The binder covers a run of beta strands and adjoining loops on the target, where leucines and other nonpolar residues lie among glutamates and a lysine. The target is a proteinase inhibitor I42 chagasin domain-containing protein from Methylococcaceae, possibly a single domain of it, and the binder is a nanobody.

Target sequence: MRLSENDSGKTVEINASNELELILPGKSTTGYVWEVSSLDLNILELSETRFIASDKAIGAGGIEIIKLHPIATGKSKVKLIFHKPFEKNELPLKTFEVTVIIKETVMNK

Starting nanobody: QVQLQESGGGLVQAGGSLRLSCAASGGTEPLFIMAWFRQAPGKAREFAAGISRSGRTIDYEDSVKGRFTISRDNAKNTMYLQMNSLKPEDTAVYYCAARTTLTLTIPRDEGYYDYWGKGTQVTVSS

Here is the predicted structure of the unmutated complex.
Amino acid sequence: MRLSENDSGKTVEINASNELELILPGKSTTGYVWEVSSLDLNILELSETRFIASDKAIGAGGIEIIKLHPIATGKSKVKLIFHKPFEKNELPLKTFEVTVIIKETVMNK
Amino acid sequence: QVQLQESGGGLVQAGGSLRLSCAASGGTEPLFIMAWFRQAPGKAREFAAGISRSGRTIDYEDSVKGRFTISRDNAKNTMYLQMNSLKPEDTAVYYCAARTTLTLTIPRDEGYYDYWGKGTQVTVSS
């Protein structure tokens, strides 16, 4: 399942066999990154992060992709902050949040 | 505010073992990554080992790999460093560090860590 910035505040349901992919606007040359600030690691794990620049303009945006992998059934709040990790005592520039419900994958048995 | 308290340092003969502990208190946010840094006399503070909250992501600096084992007990909010086969070059102040955001890998740069303990001295004599 893929989510964008417009899905912030939603509750989503996925099967335990599916990955959750967050596709969020980023800034390639600014030092700002999306990082997970809330996650139930008994239920979800971070499996991939990468950045794809949208064009060559200085300070131009891009897309940060964050992949979360289900490891158990349950409910997890997922929060991310858009910040500079080296700057302490700064408020995040942006936040993203969803509630994720992971259901058992129906198997033949 | 999160407070980190190291313990278990001391004087040990080369080839000996020590177990360091770092107890976390005072915060409500999960400590997604915890790490040990060490600072030998006259040197910069350097990464030694780090562990994610789940325990599934672990990283060791090359000179300690195979000799040191990092672990954590989230029920006790405590991280451990089992140090075996200690060498004189392991002599340092060992610092506990933590961060409240999760990354795919364990950061080795101290600037990524939000909270720090005061350190515990480990001295390895020949």

Residues are numbered sequentially along each chain, without an antibody numbering scheme. At the start, the binder's CDR1 and CDR2 loops gather around target L41, while CDR3 spans the strands bearing target E35 and L46 and reaches the loop bearing target K88.

All structures and effects on binding described here are computed predictions, with no laboratory test behind them. Each round applies one or more swaps to the running best.

## Round 1: L102Y

Problem: What happens when L102Y replaces a leucine in the binder's CDR3 with tyrosine?

Solution: Predicted affinity rises, and Y102 joins the running best. Leucine touches target V36 and L46 and makes a main-chain hydrogen bond with V36. Tyrosine keeps these, extends to target L39, L41 and E45, and hydrogen-bonds to E45. Nearby, binder T103 gains contact with target E35, while binder T101 leaves target V36 and S37. A ring with a polar tip probably suits this nonpolar patch edged by an acid.

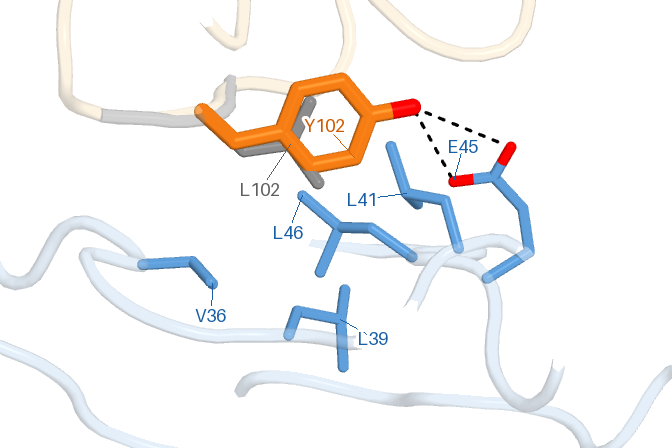
L102Y beside target V36, L39, L41, E45 and L46, with the old side chain gray, the new one orange and target residues blue. Only one of the repeated predictions is pictured each time, with dashes for its possible hydrogen bonds; only those that persist from model to model count as bonds in the text.

## Round 2: I33F, T57N, T101L

Problem: How does the binder fare with I33F in CDR1, T57N in CDR2 and T101L in CDR3?

Solution: It ranks higher, and all three swaps carry forward. Binder positions 33 and 57 have no lasting contact with the target before or after. Binder L101 gives up threonine's hydrogen bond to target E35, still rests against E35 and I81, and adds S37. Better nonpolar packing is plausible, but no single swap can take the credit.

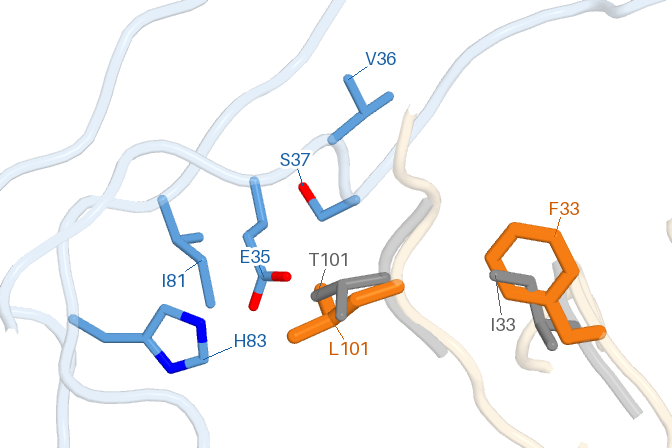
T101L and I33F, with target E35, V36, S37, I81 and H83.

## Round 3: Y102L

Problem: What does Y102L, restoring the original CDR3 leucine, do in this new background?

Solution: The design scores far below the running best and is dropped. Leucine retains target V36 and L46 but loses L39, L41 and E45. Other contacts go too: binder S54 with target L41, binder T103 with target E35, and the salt bridge from binder R56 to target E45. Tyrosine appears to help seat the neighboring residues.

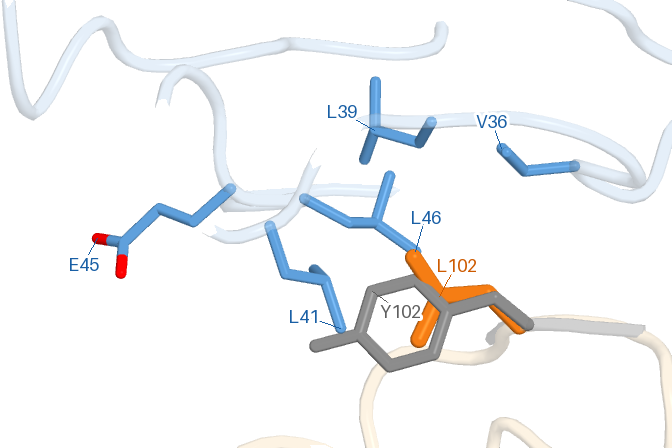
Y102L, with target V36, L39, L41, E45 and L46.

## Round 4: Y113E

Problem: Y113E exchanges a CDR3 aromatic ring for an acid. What follows?

Solution: Predicted binding is essentially unchanged, and the running best keeps Y113. Either side chain only grazes target K88. Glutamate could in principle pair with that lysine, but no salt bridge appears, which suggests that a nearby opposite charge also needs suitable geometry.

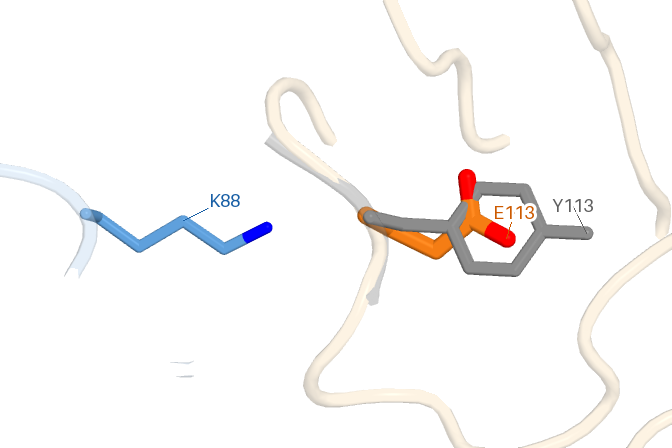
Y113E, with target K88.

## Round 5: Y102F, G111T, Y113N

Problem: What is the combined effect of Y102F, G111T and Y113N, all in CDR3?

Solution: The set is strongly disfavored by the calculation and is not kept. The binder cannot be placed reliably, so its new contacts are unknown. Phenylalanine lacks the hydroxyl that binder Y102 offers target E45, and threonine might distort the backbone where binder G111 bonds to target K88. Neither explanation can be separated from the other or from Y113N.

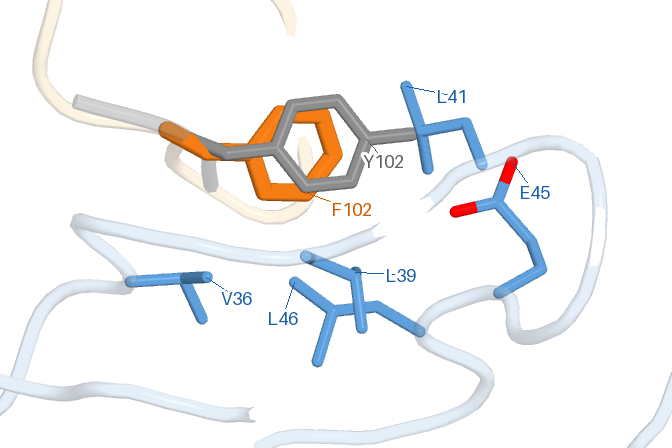
Y102F laid onto the earlier design's pose, with target V36, L39, L41, E45 and L46.

## Round 6: Y102H

Problem: How does a smaller, nitrogen-containing ring in CDR3, through Y102H, compare with tyrosine?

Solution: The two rank about level, so Y102 stays. Histidine keeps the main-chain bond to target V36, packing with V36, L41 and L46, and a hydrogen bond to E45, though it no longer packs against L39 or E45. Taken with the leucine result, this suggests that a ring able to bond to E45 matters more than tyrosine's full reach.

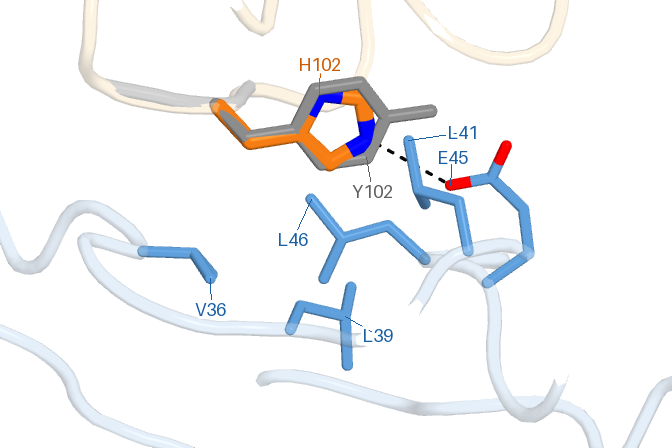
Y102H, with target V36, L39, L41, E45 and L46.

## Round 7: R56K, L104I, Y112F

Problem: R56K in CDR2 comes with L104I and Y112F in CDR3. Where does this design rank?

Solution: It ranks far lower and is set aside. In the running best, binder R56 bonds to target E45 and the L41 backbone, binder L104 lies along target L46 to E48, and binder Y112 meets target P85, F86 and K88. The variant yields no dependable structure to show which swap is responsible. Chemically similar residues can still differ in reach, branching and hydrogen bonding.

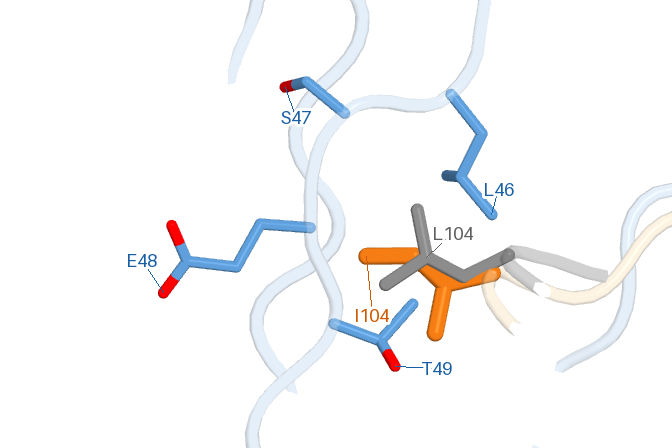
L104I, with target L46, S47, E48 and T49.

## Round 8: D114N

Problem: What results when D114N turns a CDR3 acid into an amide of similar size?

Solution: Predicted binding is weaker, and D114 is retained. Aspartate forms a salt bridge with target K88, whereas asparagine hardly reaches it. The backbone hydrogen bond between binder Y112 and that lysine also disappears. The negative charge probably helps hold K88 against this part of CDR3.

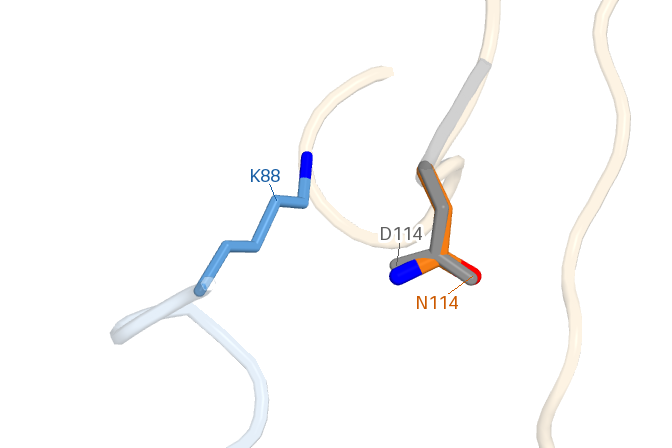
D114N, with target K88.

## Round 9: T103I

Problem: T103I makes a small polar CDR3 residue larger and nonpolar. How does the prediction respond?

Solution: Predicted affinity falls sharply, so the swap is discarded. Both residues sit against target E35, but isoleucine has no polar group to offer the acid. Binder Y102 also loses its hydrogen bond and packing with target E45, although binder R53 gains contact with target L41. The cost may come from a shifted loop as well as the chemical mismatch.

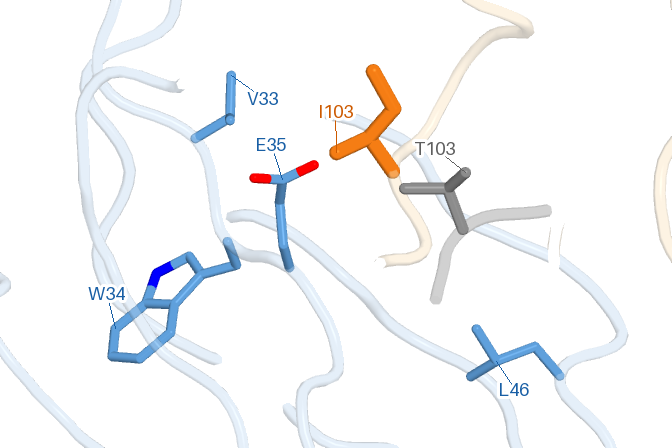
T103I, with target V33, W34, E35 and L46.

## Round 10: L104V

Problem: What comes of shortening a CDR3 side chain by one carbon with L104V?

Solution: The variant scores far below the running best, which keeps L104. Leucine lies along target L46, S47 and E48, while the valine design has no trustworthy placement. Valine branches next to the backbone, as does the isoleucine in round 7, so the fit against this strand may depend on leucine's particular shape.

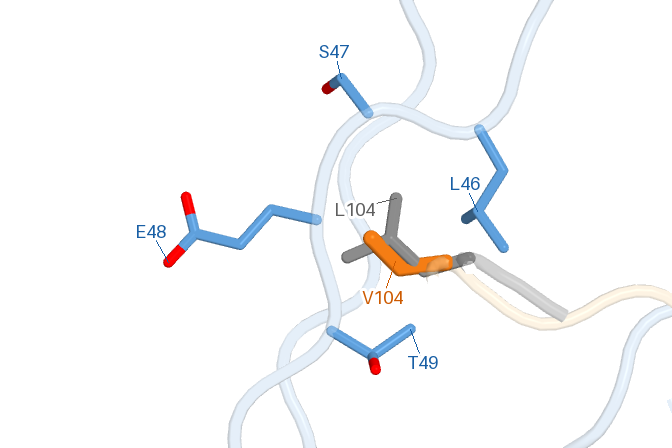
L104V, with target L46, S47, E48 and T49.

## Round 11: D109E

Problem: D109E lengthens a CDR3 acid while preserving its charge. What is the effect?

Solution: Predicted affinity holds roughly steady, and D109 remains. Aspartate rests against target F86, whereas glutamate only brushes it. That contact apparently contributes little, as might be expected of an acid beside a nonpolar ring.

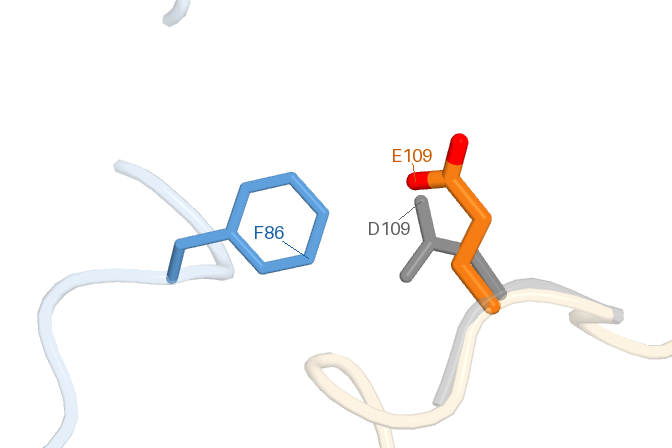
D109E, with target F86.

## Round 12: F32N, Y113H, D114E

Problem: How does F32N in CDR1 perform together with Y113H and D114E in CDR3?

Solution: Predicted binding is much weaker, and none is adopted. No clear binding arrangement emerges. Binder F32 ordinarily covers target S37, S38, L39 and L41, and a small polar asparagine seems a poor partner for those leucines. A longer acid at binder position 114 might also misalign the salt bridge to target K88, but the individual effects are unresolved.

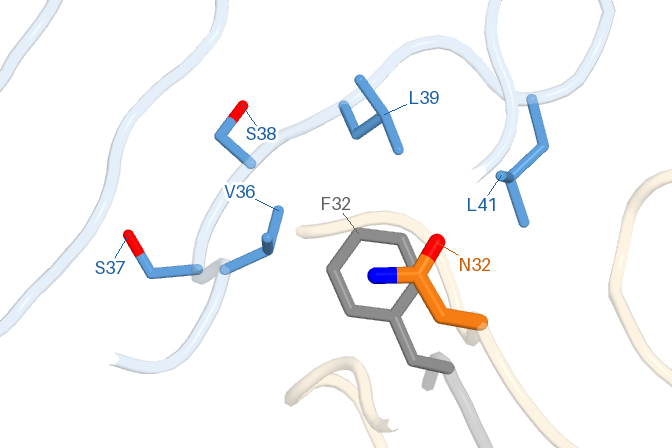
F32N, with target V36, S37, S38, L39 and L41.

## Round 13: R56K, R99G, G111Y

Problem: What does the calculation make of R56K in CDR2 plus R99G and G111Y in CDR3?

Solution: It heavily disfavors them, and the running best stands. With the binder's position uncertain, only the old contacts offer clues. Glycine cannot replace the salt bridge from binder R99 to target E35, lysine may not reproduce arginine's bonds to target L41 and E45, and tyrosine could crowd the loop near target K88. Any of these could contribute.

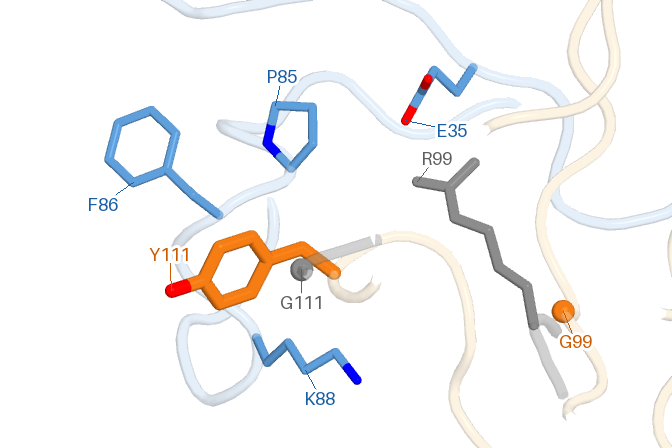
G111Y and R99G, with target E35, P85, F86 and K88.

## Round 14: F32V, G111M, Y113W

Problem: F32V shrinks a CDR1 residue while G111M and Y113W enlarge two in CDR3. How do they fare?

Solution: The design ranks far lower and is not carried forward. Its placement on the target is unreliable. Valine may be too short to cover target L39 and L41 as phenylalanine does, and methionine may disturb the backbone bond to target K88. Every variant replacing binder F32 or G111 also carries other swaps, so neither is proven essential.

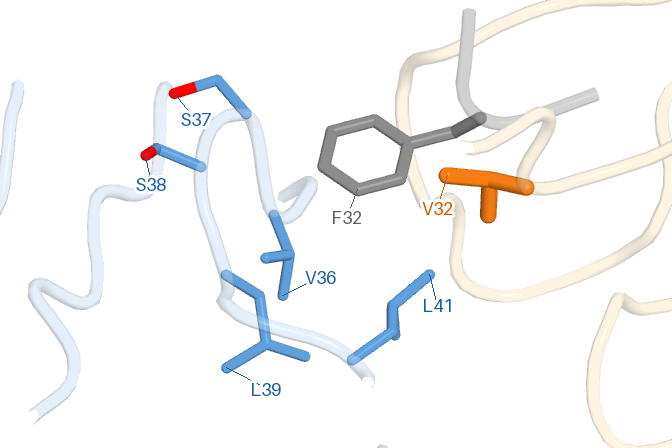
F32V, with target V36, S37, S38, L39 and L41.

## Round 15: T103R

Problem: What happens when T103R puts a long, positively charged side chain into CDR3?

Solution: Predicted binding is stronger, and this becomes the running best. Threonine simply touches target E35, whereas arginine forms a salt bridge with it. Binder F32 loses contact with target S37, and binder Y102 stops packing against target E45 but keeps its hydrogen bond. Charge pairing likely outweighs those losses, consistent with the poor showing of nonpolar isoleucine here.

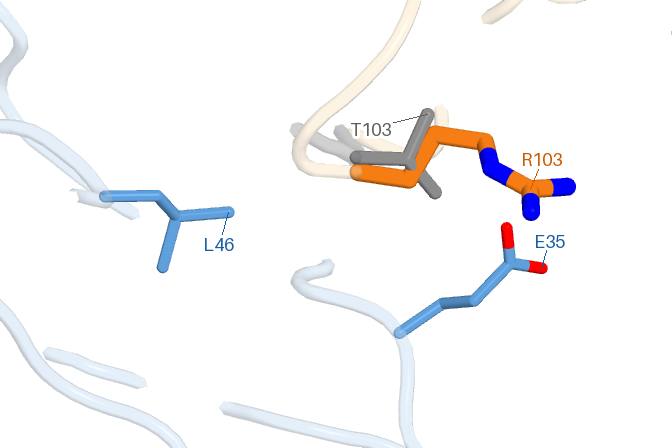
T103R, with target E35 and L46.

## Round 16: S54K, Y102D, R103I

Problem: How does the binder respond to S54K in CDR2 with Y102D and R103I in CDR3?

Solution: Predicted affinity falls steeply, leaving the running best unchanged. There is no credible structure to inspect. Aspartate would replace the binder's ring with a negative charge near target E45, and isoleucine cannot keep the salt bridge to target E35. Lysine adds bulk and charge where serine meets target L41. Each is a plausible cost, though their shares are unknown.

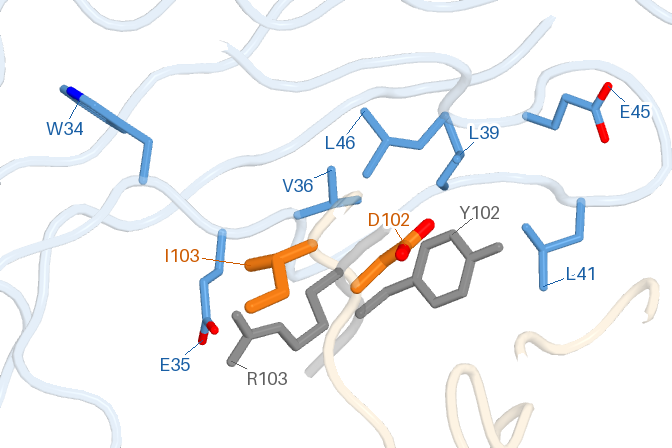
Y102D and R103I, with target E35, V36, L39, L41, E45 and L46.

## What the target wants

The overall best is the round 15 design, carrying I33F, T57N, T101L, L102Y and T103R. It ranks far higher than the start, and its interface is predicted with confidence.

Final nanobody: QVQLQESGGGLVQAGGSLRLSCAASGGTEPLFFMAWFRQAPGKAREFAAGISRSGRNIDYEDSVKGRFTISRDNAKNTMYLQMNSLKPEDTAVYYCAARTLYRLTIPRDEGYYDYWGKGTQVTVSS

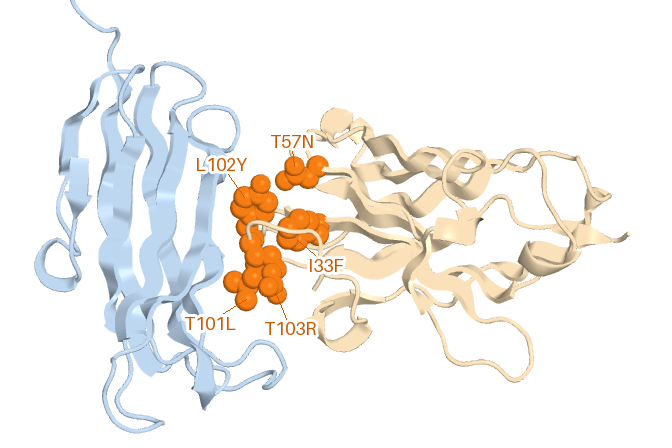
The whole final complex, with the target pale blue, the binder pale orange and side chains that differ from the start as orange spheres.

The predictions favor a binder whose CDR3 covers the nonpolar strand surface and pairs with the charges around it. At binder position 102 they favor tyrosine or histidine, rings that pack against target V36, L41 and L46 while hydrogen-bonding to E45. They also favor arginine at binder 103 facing target E35, leucine at binder 104 along target L46 to E48, and aspartate at binder 114 facing target K88.

Other binder residues are supported only by modelled contacts and combined swaps: aromatic F32 over target L39 and L41, R56 and R99 paired with target E45 and E35 respectively, nonpolar L101 against target I81, and G111 and Y112 beside the target loop from P85 to K88. Binder positions 109 and 113 each tolerate glutamate without gain.

In the binder, the predictions argue against leucine at 102, isoleucine at 103, valine at 104 and a neutral amide at 114. Hydrophobicity alone appears insufficient on this surface, where the favored side chains match both the local shape and the neighboring charge.